Tuning an antibody Fv against an acyl carrier protein

The starting design is an antibody Fv modelled against an acyl carrier protein from Microbacteriaceae. All structures and outcomes here are computed, and no affinity has been measured.

Target: MADRAQFLSFLEEILEAPGGSVAFESDLEELGWDSLSDLGFIAGVDERFGKTVDPERLAESETPNDLYTLVFG

Starting Fv: VH: EVQLLESGGGLVQPGGSLRLSCAASGFTFSDHSMSWVRQAPGKGLEWVSTIHKDGITTYDAESVKGRFTISRDNSKNTLYLQMNSLRAEDTAVYYCAKKTLVIINYRIVIWFDPWGQGTLVTVSS VL: QSALTQPRSVSGSPGQSVTISCTGTRSDVGGYKSLSWYQQHPGKAPKVIIYDVSNRPSGVPDRFSGSKSGNTASLTISGLQAEDEADYYCSAVRGPIILFGGGTKVTVL

Predicted complex (target, then binder):
Amino acid sequence: MADRAQFLSFLEEILEAPGGSVAFESDLEELGWDSLSDLGFIAGVDERFGKTVDPERLAESETPNDLYTLVFG
Amino acid sequence: EVQLLESGGGLVQPGGSLRLSCAASGFTFSDHSMSWVRQAPGKGLEWVSTIHKDGITTYDAESVKGRFTISRDNSKNTLYLQMNSLRAEDTAVYYCAKKTLVIINYRIVIWFDPWGQGTLVTVSS
Amino acid sequence: QSALTQPRSVSGSPGQSVTISCTGTRSDVGGYKSLSWYQQHPGKAPKVIIYDVSNRPSGVPDRFSGSKSGNTASLTISGLQAEDEADYYCSAVRGPIILFGGGTKVTVL
Repeated sequence: MADRAQFLSFLEEILEAPGGSVAFESDLEELGWDSLSDLGFIAGVDERFGKTVDPERLAESETPNDLYTLVFG
Repeated sequence: EVQLLESGGGLVQPGGSLRLSCAASGFTFSDHSMSWVRQAPGKGLEWVSTIHKDGITTYDAESVKGRFTISRDNSKNTLYLQMNSLRAEDTAVYYCAKKTLVIINYRIVIWFDPWGQGTLVTVSS
Repeated sequence: QSALTQPRSVSGSPGQSVTISCTGTRSDVGGYKSLSWYQQHPGKAPKVIIYDVSNRPSGVPDRFSGSKSGNTASLTISGLQAEDEADYYCSAVRGPIILFGGGTKVTVL
């Protein structure tokens, strides 16, 4: 399983956000999460963790914790 | 071709129960999340409940939480709504609707198509 | 408390254009959010006429068009015809929650 810190780093890469700026309880929309972020997440999860993201569950996600649970949960 | 047909509506007293069914045909039922949407007489559309294609994950509107239970049987292509502790404000036509999801231009796009013709629930003393 | 706000009614004469607005928050309507429009004739089920802001399903006439600017989506019916007299609802998805506007009655004079 991925380290939780590694996962937040991955999200920061997708968002092009400063290190430490994303927390598990953050609001993805307030962080600037958009359709390109969705694409980057789907591709990155496949590439890094070998998992297929359900787009419906991704669309329902509101926090980084939701995203972590979607992949590893 | 693609069809949704609701049944089970009727007249019931406050505090009573009804179970609605929605028979699906013309598409792979198990691939789609399904929703109930209701419309009180002379009023607008109000989302009631959604069940995920996995048959386990559900979401309910606050107004019905704890009283209504959405379920599905993928082997019978049927969606259900168990309605308990019914109140006058639950009087409405209840529609089932298929959640359609595609990816267009790198975006996840969701809408409801098709809808059934609805079944009327009347809660009155 | 993010409701989708629509006018109660709009009217036009045959051949004219009418526009129905749907205003919500940035979270519900703004950004990259998917928004759809449904037409409902009296006694009938709703039918999708626009999805993802501006796309028409097969079989929907091209006189129906959709757009979005800021936090307001718009449905325009050009070349208004008698059969366009119906109620129209906008809809947005907020996570697992489905939002509907209050509906707009279109009257053809």

Binder residues carry HC (heavy chain) or LC (light chain) and are numbered sequentially along each chain. Residues without a prefix belong to the target.

The Fv sits on a largely acidic, helical surface. HC K53 forms salt bridges with D54 and E56, HC K99 with E56 and E60, and HC D54 with R57. HC S33 hydrogen-bonds to E56, HC H52 and HC T57 to R57, and HC Y59 to E60. CDR-H3 lies across P55, L58, A59, S35, D38 and L39, while LC K33 reaches E29. Each mutant is built on and compared with the baseline, the best design so far.

1. Does LC K33R + LC R94K strengthen binding? Prediction: yes, it strengthens binding. In CDR-L1, the arginine trades lysine's salt bridge with E29 for one with D38, and also rests on A59 and hydrogen-bonds to its backbone. LC K94 only grazes E62, so the arginine's branched, multi-donor tip is the likelier cause, though neither substitution is tested alone. Both enter the baseline.

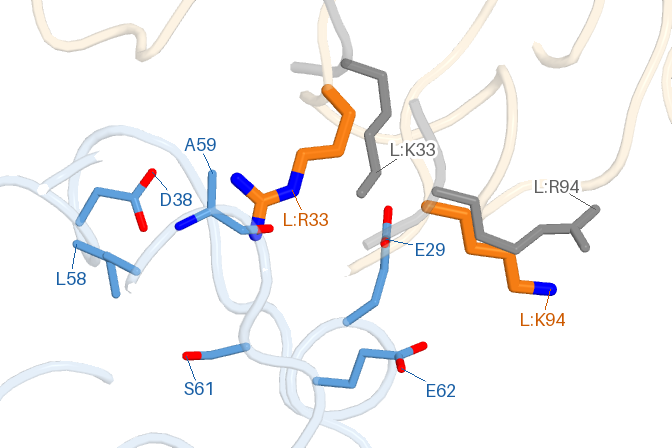
LC K33R + LC R94K near E29, D38, A59 and E62, with old side chains gray, new ones orange and target residues blue. Throughout, dashed lines are the polar contacts of just the one model drawn; the discussion ignores those that don't recur across predictions.

2. How does binding shift, if at all, with HC H52Q + LC G95R? Prediction: it shifts sharply downward. HC H52 lies against E56 and R57 in the baseline, and LC G95, in CDR-L3, skims A59, E60 and E62. The mutant has no reliable pose, so contacts cannot tell us why.

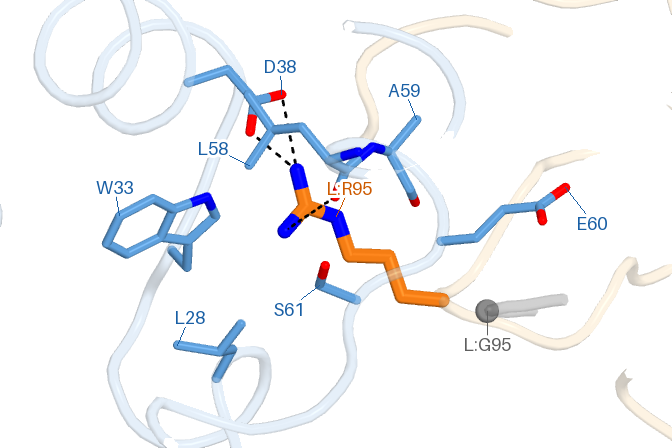
LC G95R near D38, A59 and E60.

3. How does HC S33A + HC T57R + HC K99E + LC G95R change affinity? Prediction: it probably lowers it greatly. No dependable pose emerges. Putting an acid where HC K99 pairs with E56 and E60 is one plausible cause, but the mutant also removes a hydroxyl that bonds to E56 and brings a positive charge toward R57.

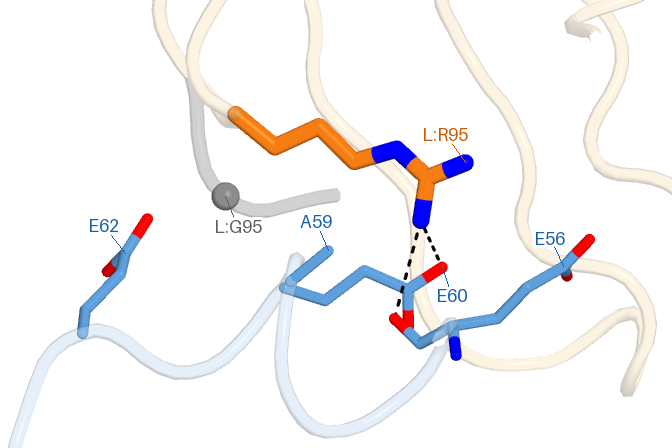
LC G95R near A59, E60 and E62.

4. Does HC Y106F gain or lose affinity? Prediction: neither, affinity is about the same. Both rings rest on L39 from CDR-H3, suggesting that this greasy contact has no use for the hydroxyl. The baseline keeps tyrosine.

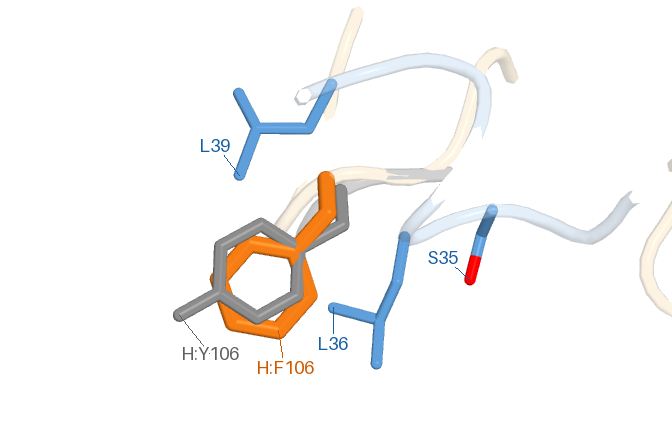
HC Y106F beside S35, L36 and L39.

5. Does HC T57I improve on the baseline? Prediction: yes, binding improves. This CDR-H2 position gives up its hydrogen bond to R57 but still presses against it, perhaps because isoleucine suits the arginine's hydrocarbon stem. HC H52 gains contact with E60, while HC I108 leaves D38. The substitution is kept.

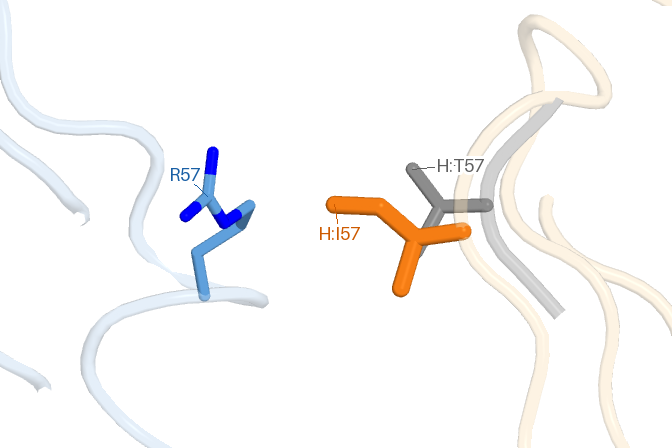
HC T57I beside R57.

6. Does HC K99H + LC S27I strengthen binding? Prediction: no, binding gets weaker. Histidine, shorter and mostly neutral, replaces the salt bridges to E56 and E60 with a hydrogen bond to E56, and HC K53 loses its bridge to E56 too. LC I27 drops a backbone hydrogen bond to E29. The lost charge pairing is the likelier cost.

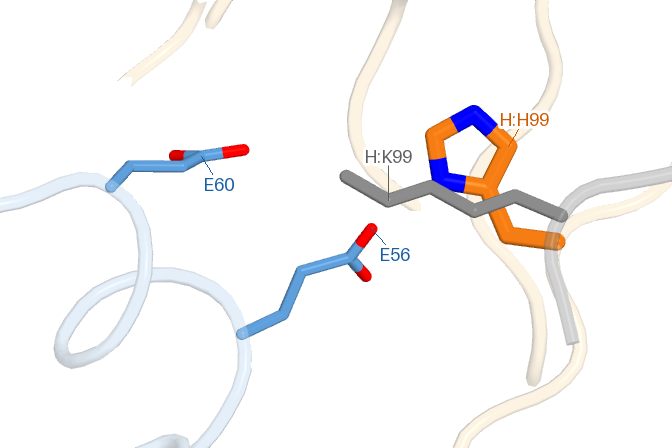
HC K99H near E56 and E60.

7. Which way does binding shift with HC I56D + HC Y106F + HC R107N + LC V93L? Prediction: it shifts upward. HC N107 hydrogen-bonds to S35, where arginine merely leaned, and HC F106 stays on L39. HC D56 and LC L93 make no lasting target contact. Elsewhere, LC Y32 meets W33, LC R33 bonds to the L58 backbone, and LC K94 pairs with E62. No single substitution can claim the gain, and all four are carried forward.

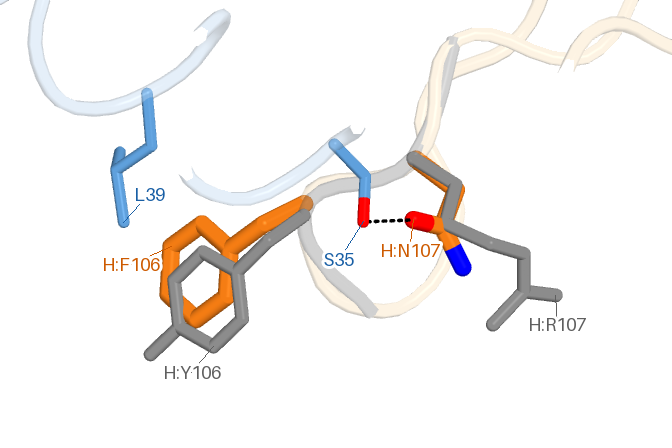
HC Y106F + HC R107N beside L39 and S35.

8. What does HC L101M + LC G95R do to affinity? Prediction: it probably lowers it. Methionine covers P55 and E56 as leucine does, and the arginine adds a salt bridge to D38 and bonds to the backbone of L58 and A59. However, HC K53 loses D54, HC N107 loses its bond to S35, and HC K99 stops packing against E56. Making room for arginine may disturb the rest of the interface.

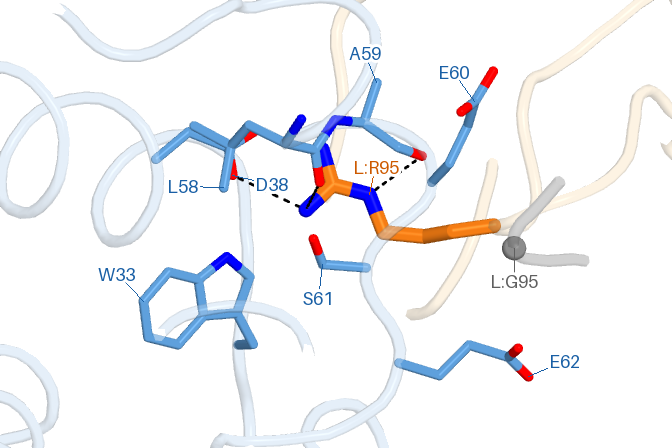
LC G95R near D38, L58 and A59.

9. Does HC S33R + LC S27P + LC R33H + LC G95I gain or lose affinity? Prediction: it loses a great deal. The mutant takes away the serine that bonds to E56 and the arginine that pairs with D38, and enlarges two small residues at the interface. Without a trustworthy pose, these effects cannot be separated.

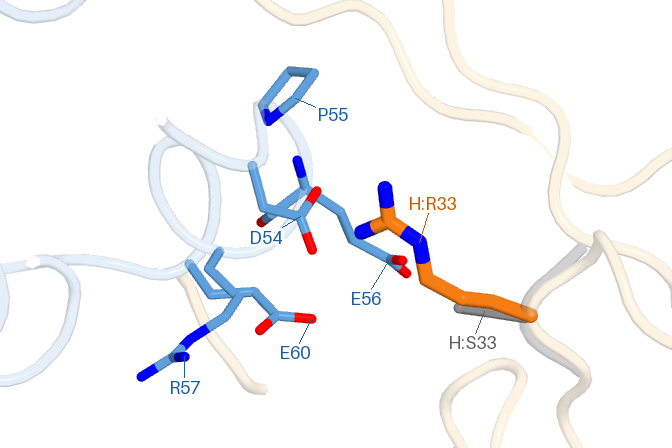
HC S33R, laid onto the earlier design's pose, near D54, E56 and E60.

10. Is binding improved by HC Y59K + HC N107S + HC I108V + LC S27N? Prediction: no, it declines steeply. Despite its charge, lysine fails to take over tyrosine's hold on E60. HC S107 only brushes S35, HC V108 trades L58 for A59, and LC N27 stays marginal at E29. HC H52 and HC K99 also lose packing, so the damage appears widely spread.

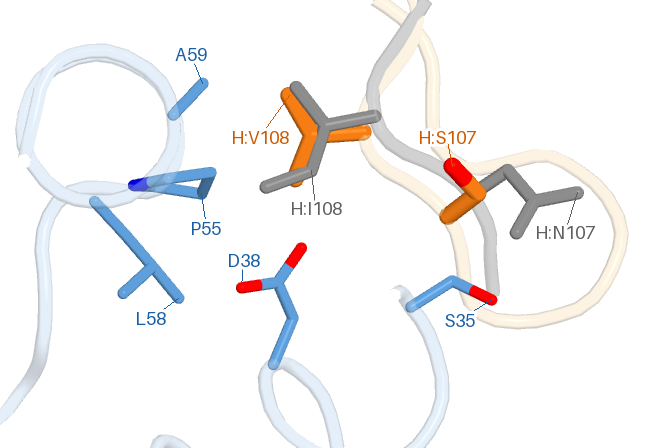
HC I108V + HC N107S near S35, P55, L58 and A59.

11. Does LC S27Y strengthen binding? Prediction: no, binding stays about the same. Serine hardly reaches E29, whereas tyrosine lies on E29 and E30 and hydrogen-bonds to E30. These extra contacts bring no clear benefit, possibly because they sit at the exposed rim. Serine stays.

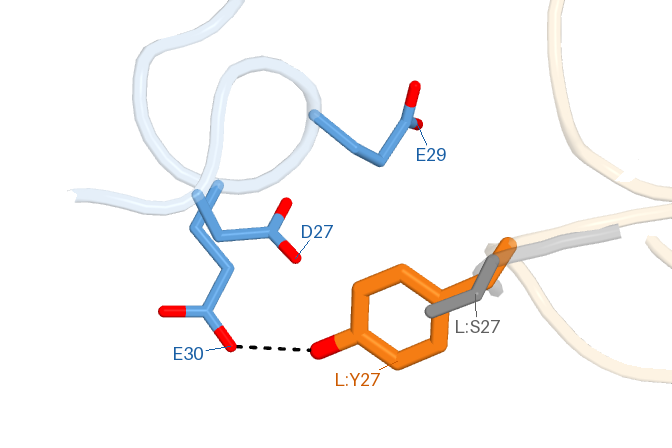
LC S27Y beside E29 and E30.

12. How does binding shift with HC F106N + LC G31V + LC Y32T + LC G95E? Prediction: it shifts far downward. Threonine loses all of LC Y32's packing on W33, D34, S35 and D38, and its hydrogen bond to D38. LC E95 puts negative charge near E56 and E60, and the salt bridges from HC K99 to E60 and LC R33 to D38 break. HC N106 still touches L39, while LC V31 holds nothing. Lost aromatic packing and charge repulsion probably both count.

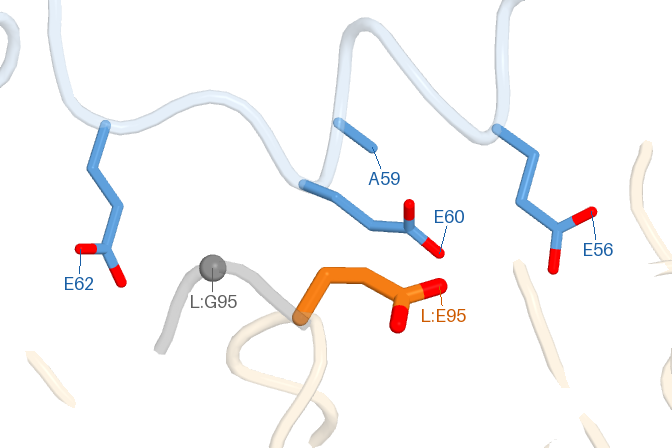
LC G95E near E56, A59 and E60.

13. How does HC Y59W change affinity? Prediction: it probably leaves it unchanged. Like tyrosine, tryptophan lies against E60 and hydrogen-bonds to it, so either ring with a donor seems to serve. The baseline keeps tyrosine.

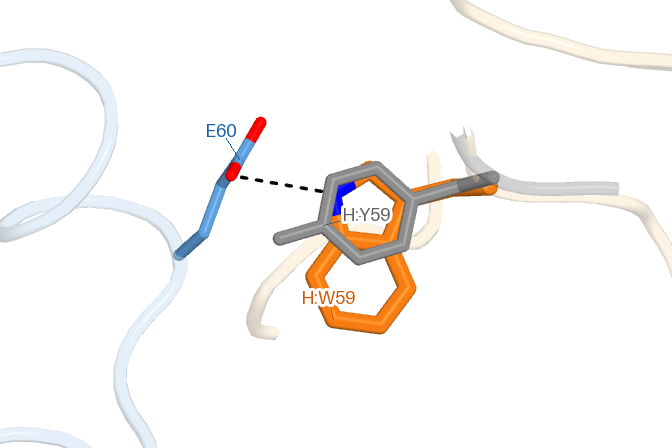
HC Y59W beside E60.

14. Does HC H52Q + HC K99R gain or lose affinity? Prediction: it loses affinity. Arginine preserves the salt bridges to E56 and E60. Glutamine keeps histidine's R57 contact and hydrogen bond to E60, but not its packing on E56 and E60, and HC I57 slips off R57. That points to the missing ring, without clearing the arginine.

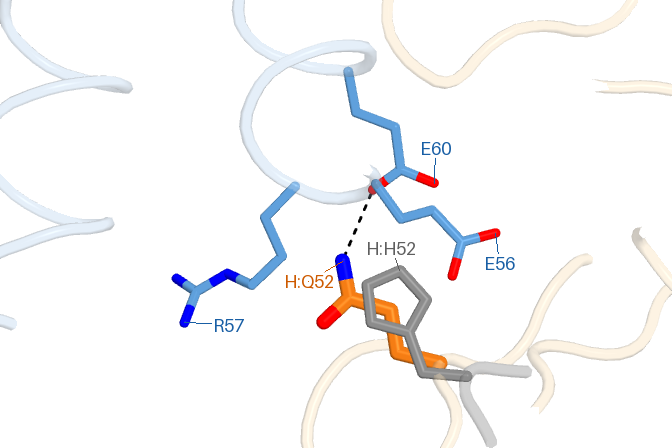
HC H52Q near E56, R57 and E60.

15. Does HC Y59I + LC G31L improve on the baseline? Prediction: no, binding declines. Isoleucine cannot donate a hydrogen bond and scarcely meets E60. Leucine finds no stable partner, and neighbouring LC Y32 comes away from W33, D34 and S35. Either loss could explain the drop.

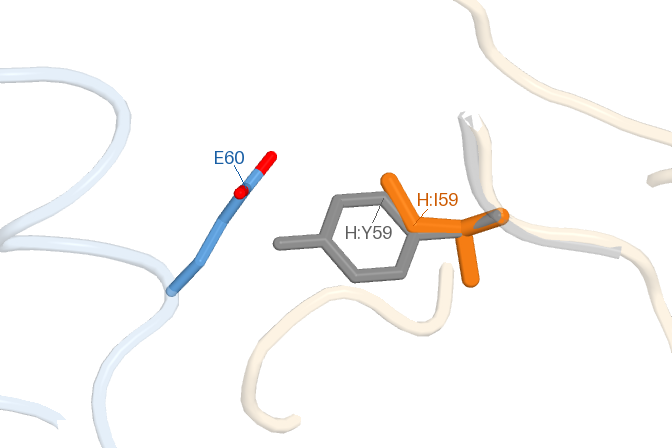
HC Y59I beside E60.

16. Does HC H52F + HC K99P strengthen binding? Prediction: no, binding gets much weaker. The mutant yields no credible pose. Neither new side chain can offer the hydrogen bond or positive charge that met E56 and E60, and proline may also distort CDR-H3.

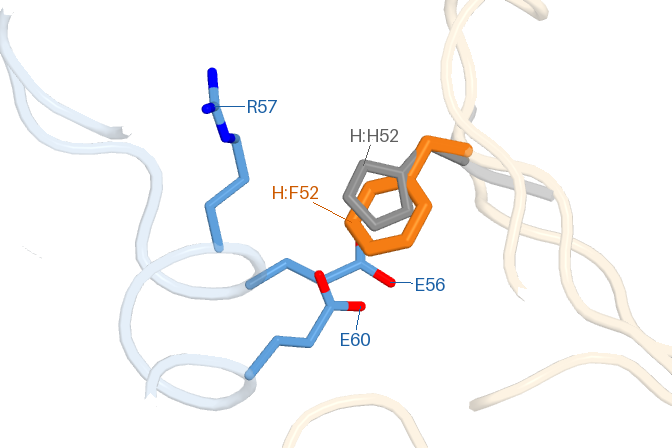
HC H52F, laid onto the earlier design's pose, near E56, R57 and E60.

17. Which way does LC R33I shift binding? Prediction: it shifts downward. The salt bridge to D38, the bond to the L58 backbone and the contact with A59 all vanish, and LC Y32 lifts off W33, D34 and S35. This lone substitution suggests that the arginine both grips the target and steadies its neighbour.

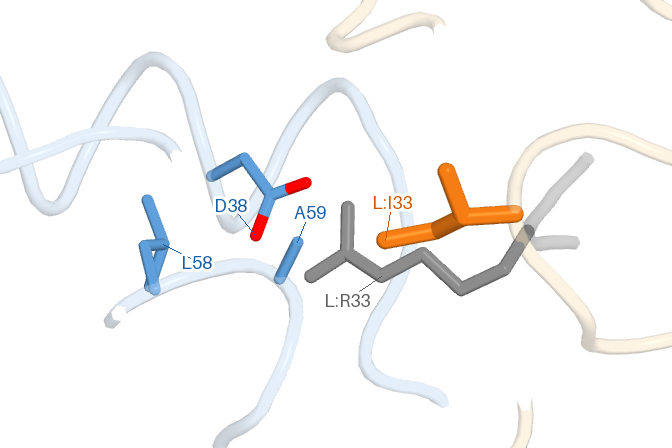
LC R33I near D38, L58 and A59.

18. How does HC F106V + LC G95K change affinity? Prediction: it probably lowers it greatly. Valine leaves L39 for S35 and L36. Lysine contacts E60, S61 and E62 and bonds to the S61 backbone, but LC K94 loses its salt bridge to E62, and HC H52 and HC K99 no longer pack on E56. Crowding by the lysine and loss of the ring may both contribute.

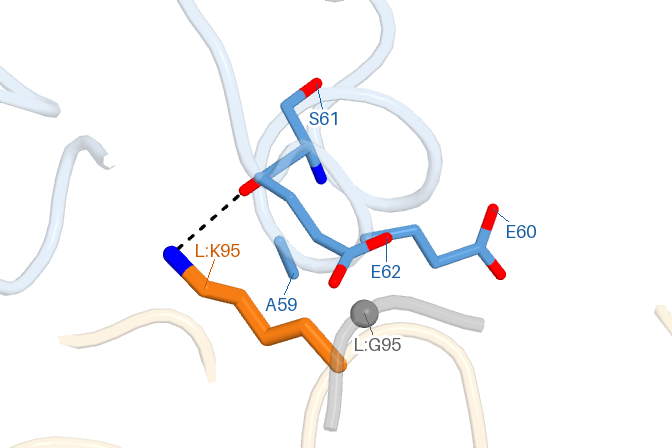
LC G95K near E60, S61 and E62.

The best design overall is mutant 7, predicted to bind far better than the start, with a confidently modelled interface. It carries HC I56D + HC T57I + HC Y106F + HC R107N + LC K33R + LC V93L + LC R94K.

Final Fv: VH: EVQLLESGGGLVQPGGSLRLSCAASGFTFSDHSMSWVRQAPGKGLEWVSTIHKDGDITYDAESVKGRFTISRDNSKNTLYLQMNSLRAEDTAVYYCAKKTLVIINFNIVIWFDPWGQGTLVTVSS VL: QSALTQPRSVSGSPGQSVTISCTGTRSDVGGYRSLSWYQQHPGKAPKVIIYDVSNRPSGVPDRFSGSKSGNTASLTISGLQAEDEADYYCSALKGPIILFGGGTKVTVL

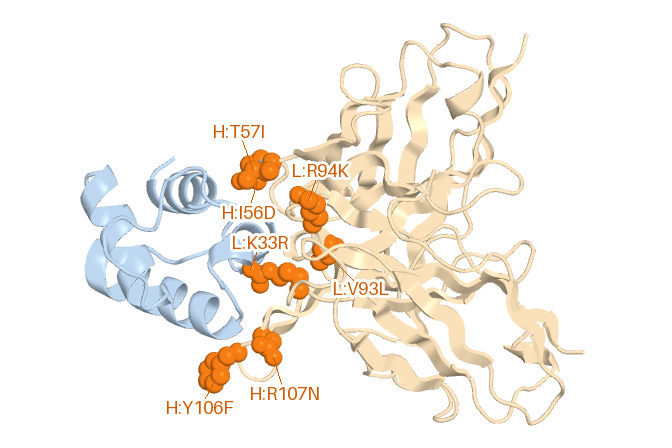
The final complex, with the target pale blue, the binder pale orange and side chains that differ from the start as orange spheres.

So what does this target want? The predictions favor well-placed positive charges and hydrogen-bond donors facing its acids: HC K99 at E56 and E60, HC K53 at D54, LC R33 at D38 and LC K94 at E62. They favor rings that can also donate a hydrogen bond, namely histidine at HC 52, tyrosine or tryptophan at HC 59, and tyrosine at LC 32. HC S33 and HC N107 supply compact polar partners for E56 and S35.

Nonpolar contacts complete the favored interface: HC I57 on R57, HC L101, HC I103 and HC I108 around P55, and phenylalanine or tyrosine at HC 106 on L39.

The predictions argue against placing acids near E56 and E60, stripping the charge from HC 99 or LC 33, and giving up those rings. They also favor leaving LC G95 alone, since every mutant that replaces it fares worse, although always alongside other substitutions. Extra contacts, as at LC 27, do not by themselves raise predicted affinity.